# Side-chain choices in a minibinder for hydrogenase expression/formation protein

Target, hydrogenase expression/formation protein: MSKAIKRLTNDLGYPLLDAASYDDFASAKGERVVFLTGDPVKNLETDDVAAILPELVQAFQYRFKPAVVDRAIEQSLRERYDVWPTPSLLFLRDGALIGAVPKVREWPDYLSEIKSILDRPQPATAQ

Starting binder: MADENVLGNPDLDLEAFAEIMEKFLRILRRRGADFSEEELEEVLLELMREVVPERYLEAFIEQYLDMFMRAARFGIRRQRRREAARQ

A model of the two together, with the target as the first chain:
């Protein structure tokens, strides 16, 4: 892992989700963001997203809880959610994908895109 | 303390964040990415004065200046890469 990603997991305490831990994190009640990093050696945008993610969490007043996805499960999650670019931020609510922000954005675009994702209504209650 | 909204609800804080950083990005694109830390802080403080009502300004600066400094450095780094790629 790059220094920027290690800062998230080692210094800031973001979970590093593997095959055993992903479903419990993703299915928990509330909003979550999972970071699909891609290969930080091949893609310089990965470290840009890693650097800005904590500021995005602060800007949204810790409304969503962050985690990093282990590269070992990354391809299975890309297939599961049909979100293929890396790096990407995947936003979940109560276990369901509610939106994604692929690649890197300017900071104000992150704010507008994430707010739009979080403002999406819950699906109608079936029962 | 640092996690609470200042302007009365989270949407108002977010609108201010977006406006301040949009103004910063216009400055960044016009003058380029060469900022000292002191210049960066001065520019961000002036933008906060322009956008944030006076009554809330001191609290807003106290809570968010560090966030804005980090967000601005992110923008500066990306601008430097764009400038280098054009060389």

Every structure and binding effect here is computed rather than measured.

## Step 1

Binder Leu25 rests against target Glu106 and Pro108, Tyr64 grazes target Gln58 and Gln61, and Phe74 covers target Asp48, Ile52 and Val104. What do L25N, Y64S and F74L do together?

Prediction: Computed binding goes down, so the start remains the parent sequence, the best design so far and the basis for further changes. Asn25 hardly reaches the target, Ser64 makes no lasting contact, and Leu74 shifts to target Ala51, Ile52 and Trp107. Thinner packing may be responsible.

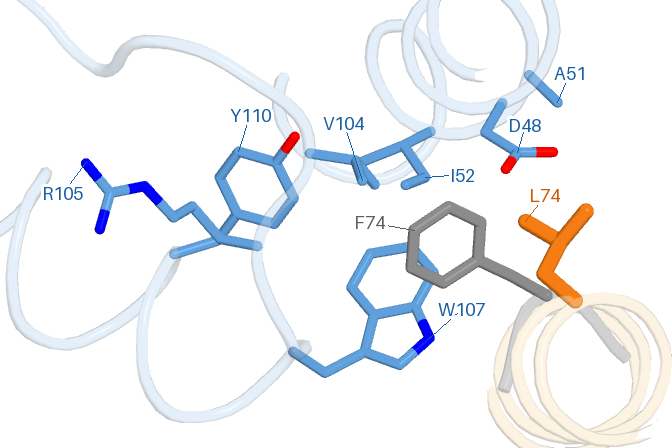
F74L near target Asp48, Ile52 and Val104, with the old side chain gray, the new one orange and target residues blue. Only one of the repeated predictions is pictured each time, with dashes for its possible hydrogen bonds; the text counts only contacts that most of the models share.

## Step 2

Binder Leu25 touches target Glu106 and Pro108, while Arg77 forms a salt bridge with target Asp48. How do L25H and R77Y fare?

Prediction: The pair is computed to be strongly unfavorable. His25 keeps only target Pro108, and Tyr77 offers Asp48 a hydrogen bond without a complementary charge. Binder Phe17 and Met67 also lose target Trp107, which probably adds to the cost.

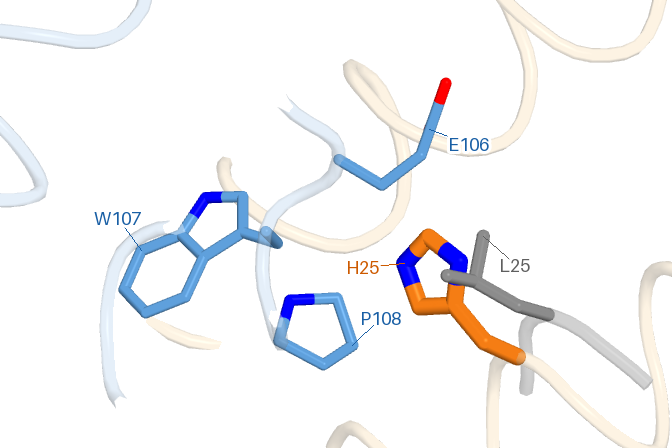
L25H beside target Glu106, Trp107 and Pro108.

## Step 3

Binder Arg77 and Arg81 both pair with target Asp48. What follows from R77L and R81Q?

Prediction: Computed binding goes down sharply. Both neutral replacements scarcely meet Asp48, suggesting that this acidic site prefers positive partners.

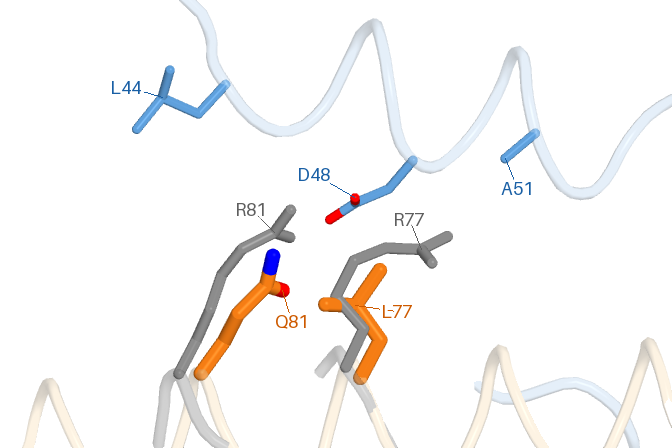
R77L and R81Q near target Leu44, Asp48 and Ala51.

## Step 4

Binder Leu14 touches target Phe60, Met21 lies against target Trp107 and Pro108, and Arg70 pairs with target Glu55. What about L14V, M21V and R70Y?

Prediction: The combination is computed to be highly unfavorable. The binder cannot be placed reliably, so contacts offer no explanation.

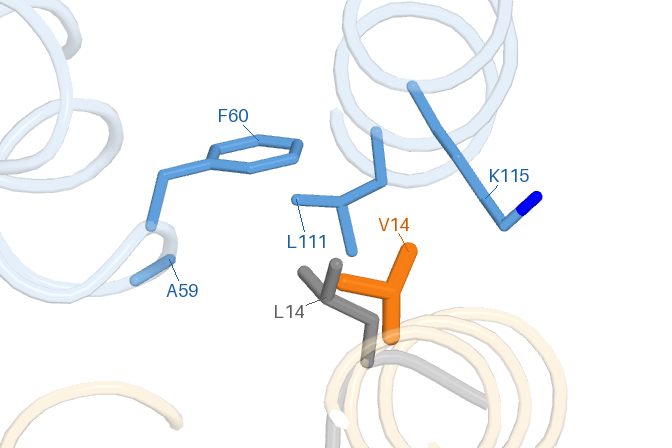
L14V near target Phe60, Leu111 and Lys115.

## Step 5

Glu4, in a binder loop, brushes target Gln61, and Arg70, in helix 3, forms a salt bridge with target Glu55. Where do E4R and R70P lead?

Prediction: Computed binding goes up, and both changes enter the parent sequence. Arg4 makes a backbone hydrogen bond with target Gln61, and Pro70 touches Glu55 without the salt bridge. Binder Phe74 gains target Trp107 and Tyr110. These additions may outweigh the lost charge pair, though neither change is tested alone.

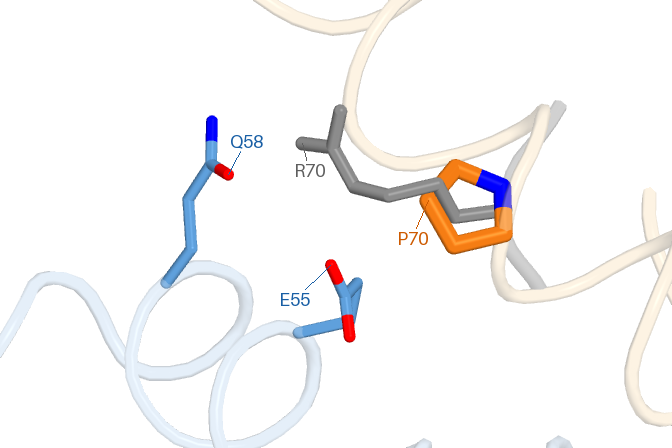
R70P beside target Glu55 and Gln58.

## Step 6

Binder Gln63, in helix 3, makes a backbone hydrogen bond with target Gln58. Does Q63R help or hurt?

Prediction: This change is computed to be unfavorable. Arg63 only skims target Gln58 and Gln61, so the missing hydrogen bond is the likely cost.

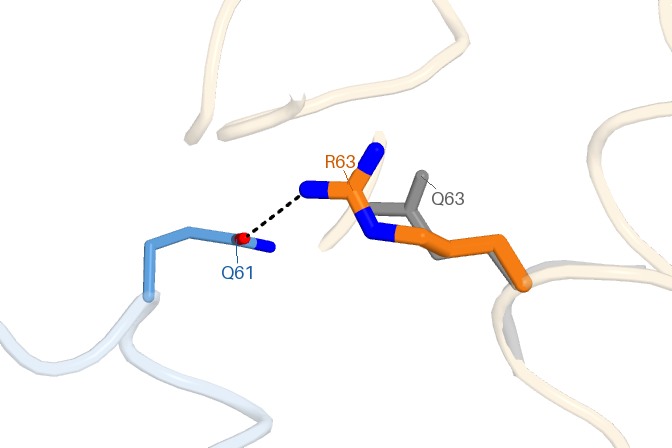
Q63R beside target Gln61.

## Step 7

Binder Ala71, in helix 3, touches target Trp107. What does A71V do?

Prediction: Computed binding goes up, and Val71 joins the parent sequence. It reaches target Glu55 as well as Trp107. Its extra methyl groups plausibly fill spare room, although binder Phe74 loses target Glu106, Trp107 and Tyr110.

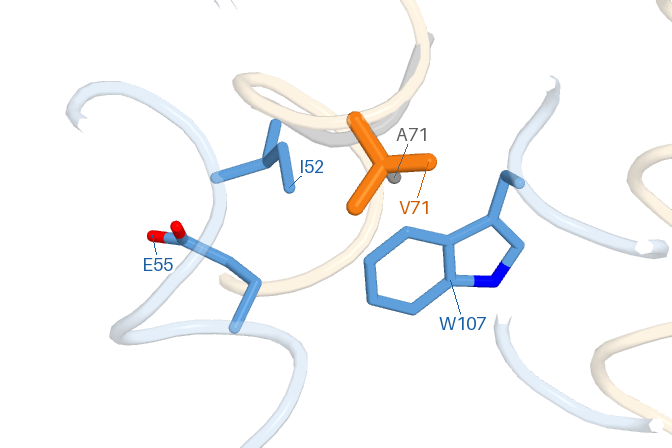
A71V among target Ile52, Glu55 and Trp107.

## Step 8

Binder Pro70 sits against target Glu55. What happens when P70R restores arginine?

Prediction: Computed binding holds about level, and the parent sequence keeps proline. The salt bridge to Glu55 returns, but Arg70 also approaches target Arg7, so attraction and repulsion may cancel.

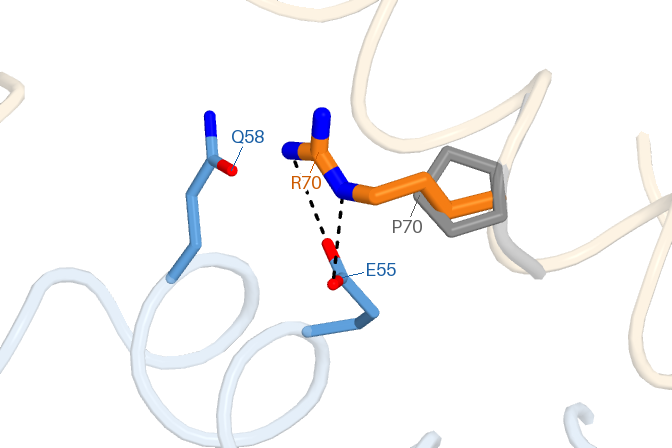
P70R beside target Glu55 and Gln58.

## Step 9

Binder Asp13 grazes target Gln61, Met21 contacts target Trp107 and Pro108, and Pro70 touches target Glu55. How do D13L, M21G and P70R combine?

Prediction: The set is computed to be favorable and passes into the parent sequence. Leu13 settles against target Gln61, Gly21 makes little contact, and Arg70 again pairs with Glu55 near target Arg7. Target Trp107 gains a backbone hydrogen bond with binder Phe17 and packing from binder Phe68. Since P70R alone is neutral, the helix 1 changes probably matter, perhaps by adding nonpolar contact and leaving room around Trp107.

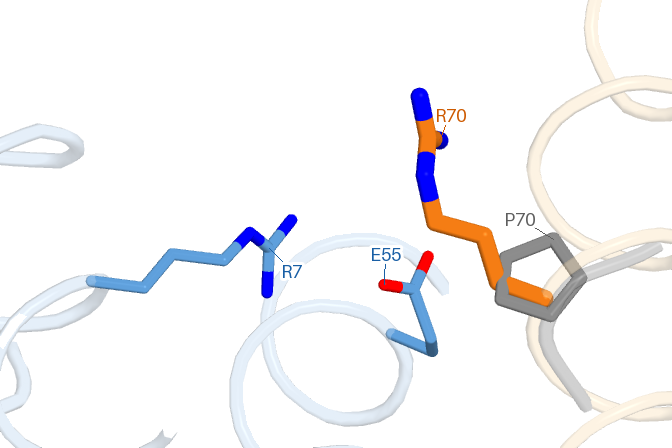
P70R near target Arg7 and Glu55.

## Step 10

Binder Gly21 hardly meets target Trp107 and Pro108, while Val71 nestles among target Ile52, Glu55 and Trp107. What comes of G21W and V71Y?

Prediction: Computed binding goes down steeply. Both aromatic side chains pack against those same neighbors, but binder Phe17 and Tyr64 lose their hydrogen bonds to the target. The added bulk may wedge the surfaces apart.

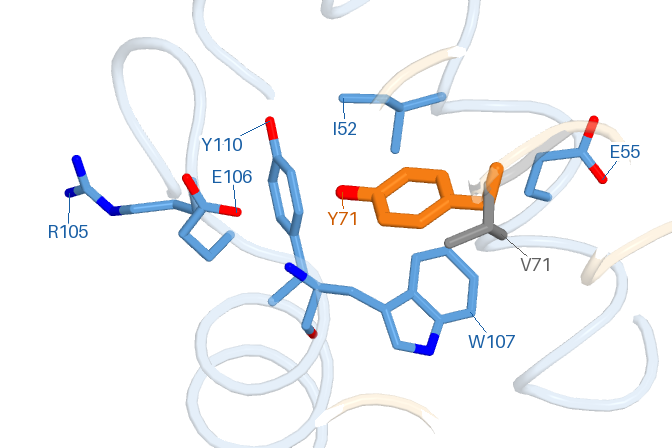
V71Y among target Ile52, Glu55, Trp107 and Tyr110.

## Step 11

Binder Phe17 touches target Ala59 and makes a backbone hydrogen bond with target Trp107. How does F17W compare?

Prediction: The change is computed to be unfavorable. Trp17 keeps both interactions, but binder Leu13, Gln63 and Tyr64 lose contacts around target Gln58 and Gln61. The larger ring may disturb the neighboring fit.

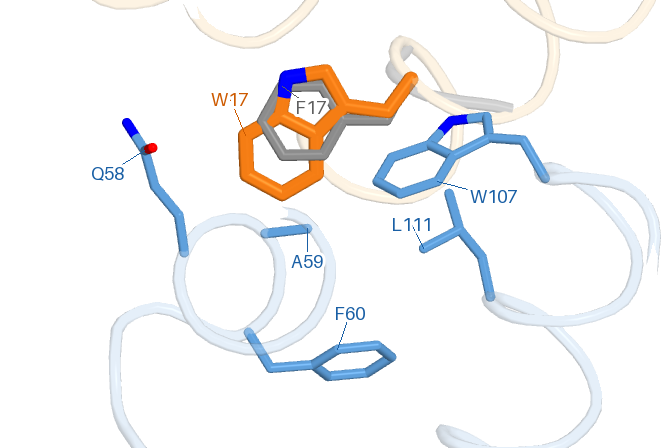
F17W near target Ala59, Phe60 and Trp107.

## Step 12

Binder Arg49, in helix 2, and Arg73, in helix 3, make no lasting target contact. What is the effect of R49E and R73Q?

Prediction: Computed binding is essentially unchanged, and neither change is kept. The replacements do not engage the target either, which likely explains the indifference.

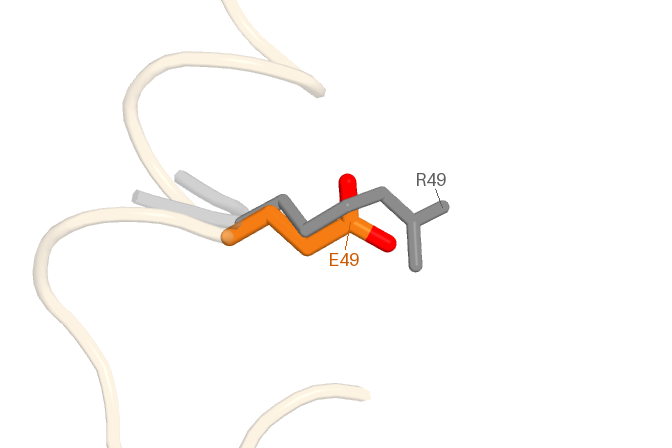
R49E, with no target residue near enough to draw.

## Step 13

Binder Arg81 forms a salt bridge with target Asp48. What does R81K bring?

Prediction: The change is computed to be neutral, so arginine stays. Lys81 preserves the bridge and hydrogen-bonds to the backbone of target Leu44, while binder Phe68 loses target Trp107. Either positive side chain seems to serve.

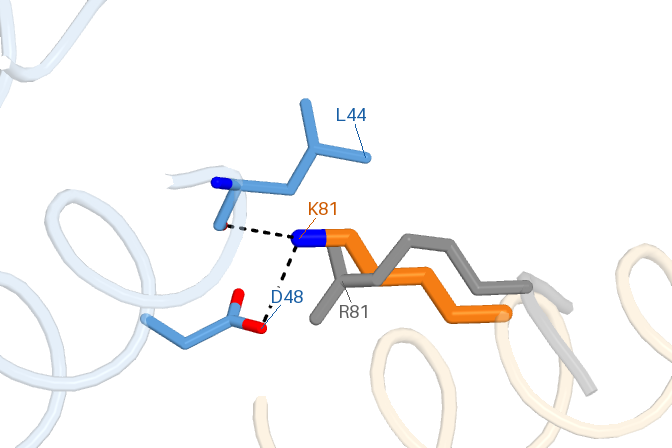
R81K beside target Leu44 and Asp48.

## Step 14

Binder Leu13 leans on target Gln61, and Glu22 on target Pro108. Where do L13M and E22V take the design?

Prediction: Computed binding scarcely moves, and the parent sequence stands. Met13 and Val22 keep the same partners, suggesting that these contacts accept varied side chains.

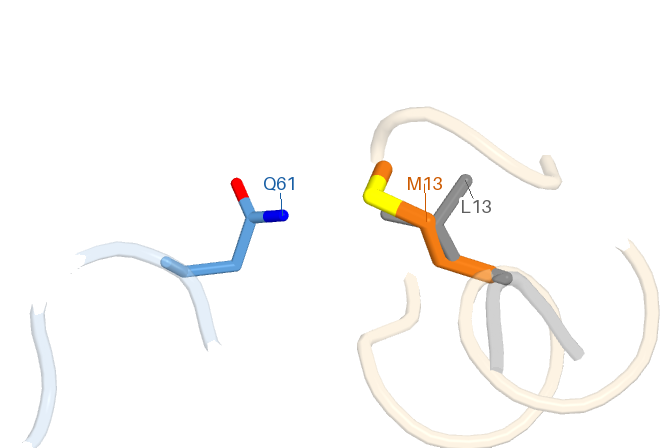
L13M beside target Gln61.

## Step 15

Binder Phe17 contacts target Ala59 and Trp107, while Gly21 skims target Trp107 and Pro108. What results from F17H and G21M?

Prediction: Computed binding goes down. His17 keeps Ala59 but loses the backbone hydrogen bond with Trp107. Met21 packs against Trp107 and Pro108, while binder Phe68 loses Trp107. Either the more polar ring or the restored bulk could be responsible.

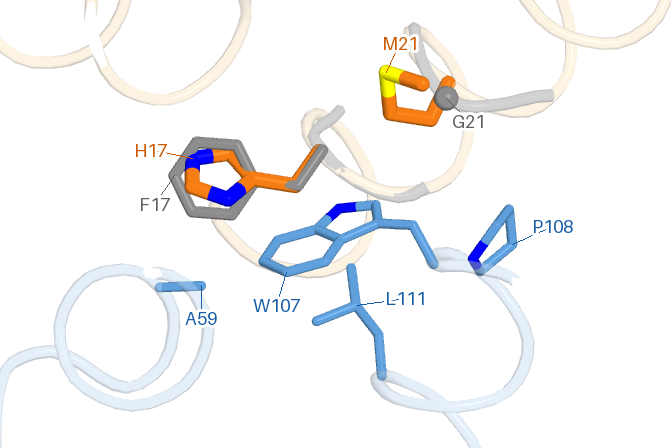
F17H and G21M near target Ala59, Trp107 and Pro108.

## Step 16

Binder Leu25 lies against target Glu106 and Pro108. Does L25I shift the balance?

Prediction: Computed binding stays about the same, and leucine remains. Ile25 touches the same residues, as seems reasonable for an equally large nonpolar side chain.

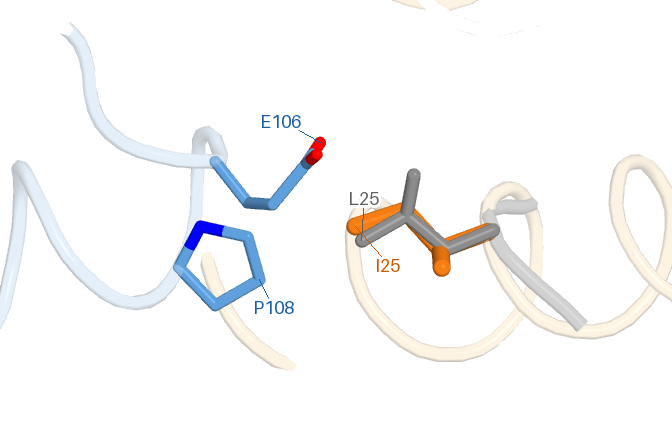
L25I beside target Glu106 and Pro108.

## Step 17

Binder Leu25 touches target Glu106 and Pro108, while Arg78 bridges target Asp48 and Glu106 and rests on Val104. How about L25K and R78K?

Prediction: The pair is computed to be neutral and is not retained. Lys25 touches only Glu106. Lys78 keeps the Glu106 bridge, packs against Asp48 and Val104, and hydrogen-bonds to the backbone of target Arg105, possibly offsetting the lost Asp48 bridge.

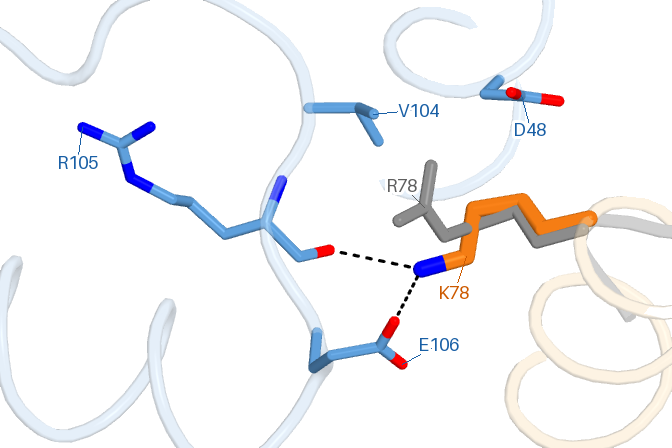
R78K among target Asp48, Val104, Arg105 and Glu106.

## Step 18

Binder Phe17 meets target Ala59 and Trp107, and Glu22 meets target Pro108. What do F17L and E22R do?

Prediction: Computed binding remains roughly level, leaving the parent sequence intact. Leu17 preserves the packing and backbone hydrogen bond, and Arg22 still touches Pro108. An aromatic ring appears dispensable at position 17.

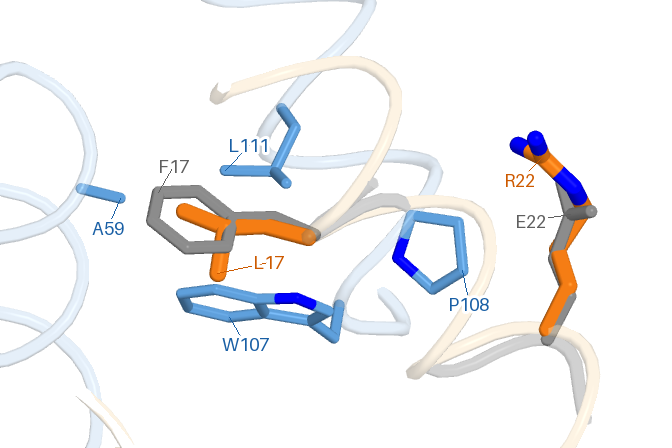
F17L and E22R near target Ala59, Trp107 and Pro108.

## Step 19

Binder Met1, in a loop, and Ile76, in helix 3, lack stable target contacts. Do M1L and I76V matter?

Prediction: Computed binding is much the same, presumably because neither replacement engages the target. Neither is carried forward.

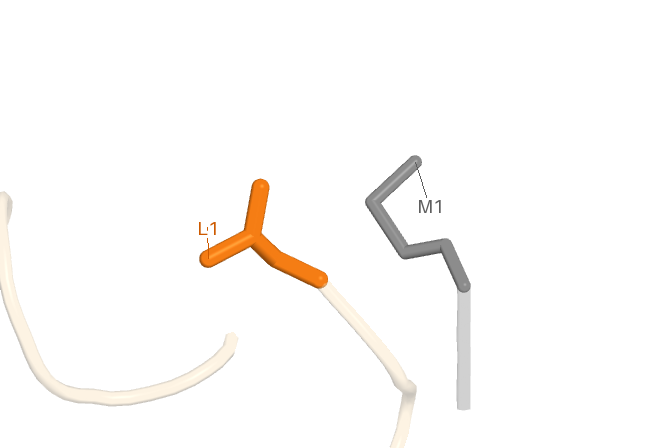
M1L, with the old binder overlaid on the new pose and no target residue near enough to draw.

## What the target wants

The best design comes from step 9 and differs from the start by E4R, D13L, M21G and A71V. Its computed binding is far stronger than the start's, and its interface is modelled confidently.

Final binder: MADRNVLGNPDLLLEAFAEIGEKFLRILRRRGADFSEEELEEVLLELMREVVPERYLEAFIEQYLDMFMRVARFGIRRQRRREAARQ

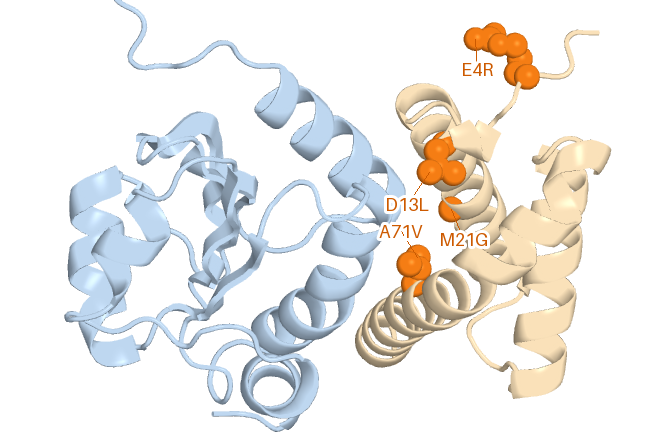
The final complex, with the target pale blue, the binder pale orange and side chains differing from the start as orange spheres.

The predictions favor closely fitted nonpolar packing around target Ile52, Ala59, Phe60 and Trp107, supplied by binder Leu14, Phe17, Met67, Phe68, Val71 and Phe74. Valine outperforms alanine at binder position 71, and position 17 appears to accept phenylalanine or leucine. Leu13 and Gly21 are favored as part of a combination.

They also favor positive side chains facing target Asp48 and Glu106, as at binder positions 78, 81 and 82, with lysine tolerated at 78 and 81. Binder Gln63 and Tyr64 add hydrogen bonds to target Gln58 and Gln61, while Arg70 pairs with target Glu55 for little computed gain of its own.

On the binder, the predictions argue against Trp17 and Arg63. With less certainty, since the changes come in groups, they also discourage large aromatics at 21 and 71, asparagine or histidine at 25, and removing the positive charges at 77 and 81.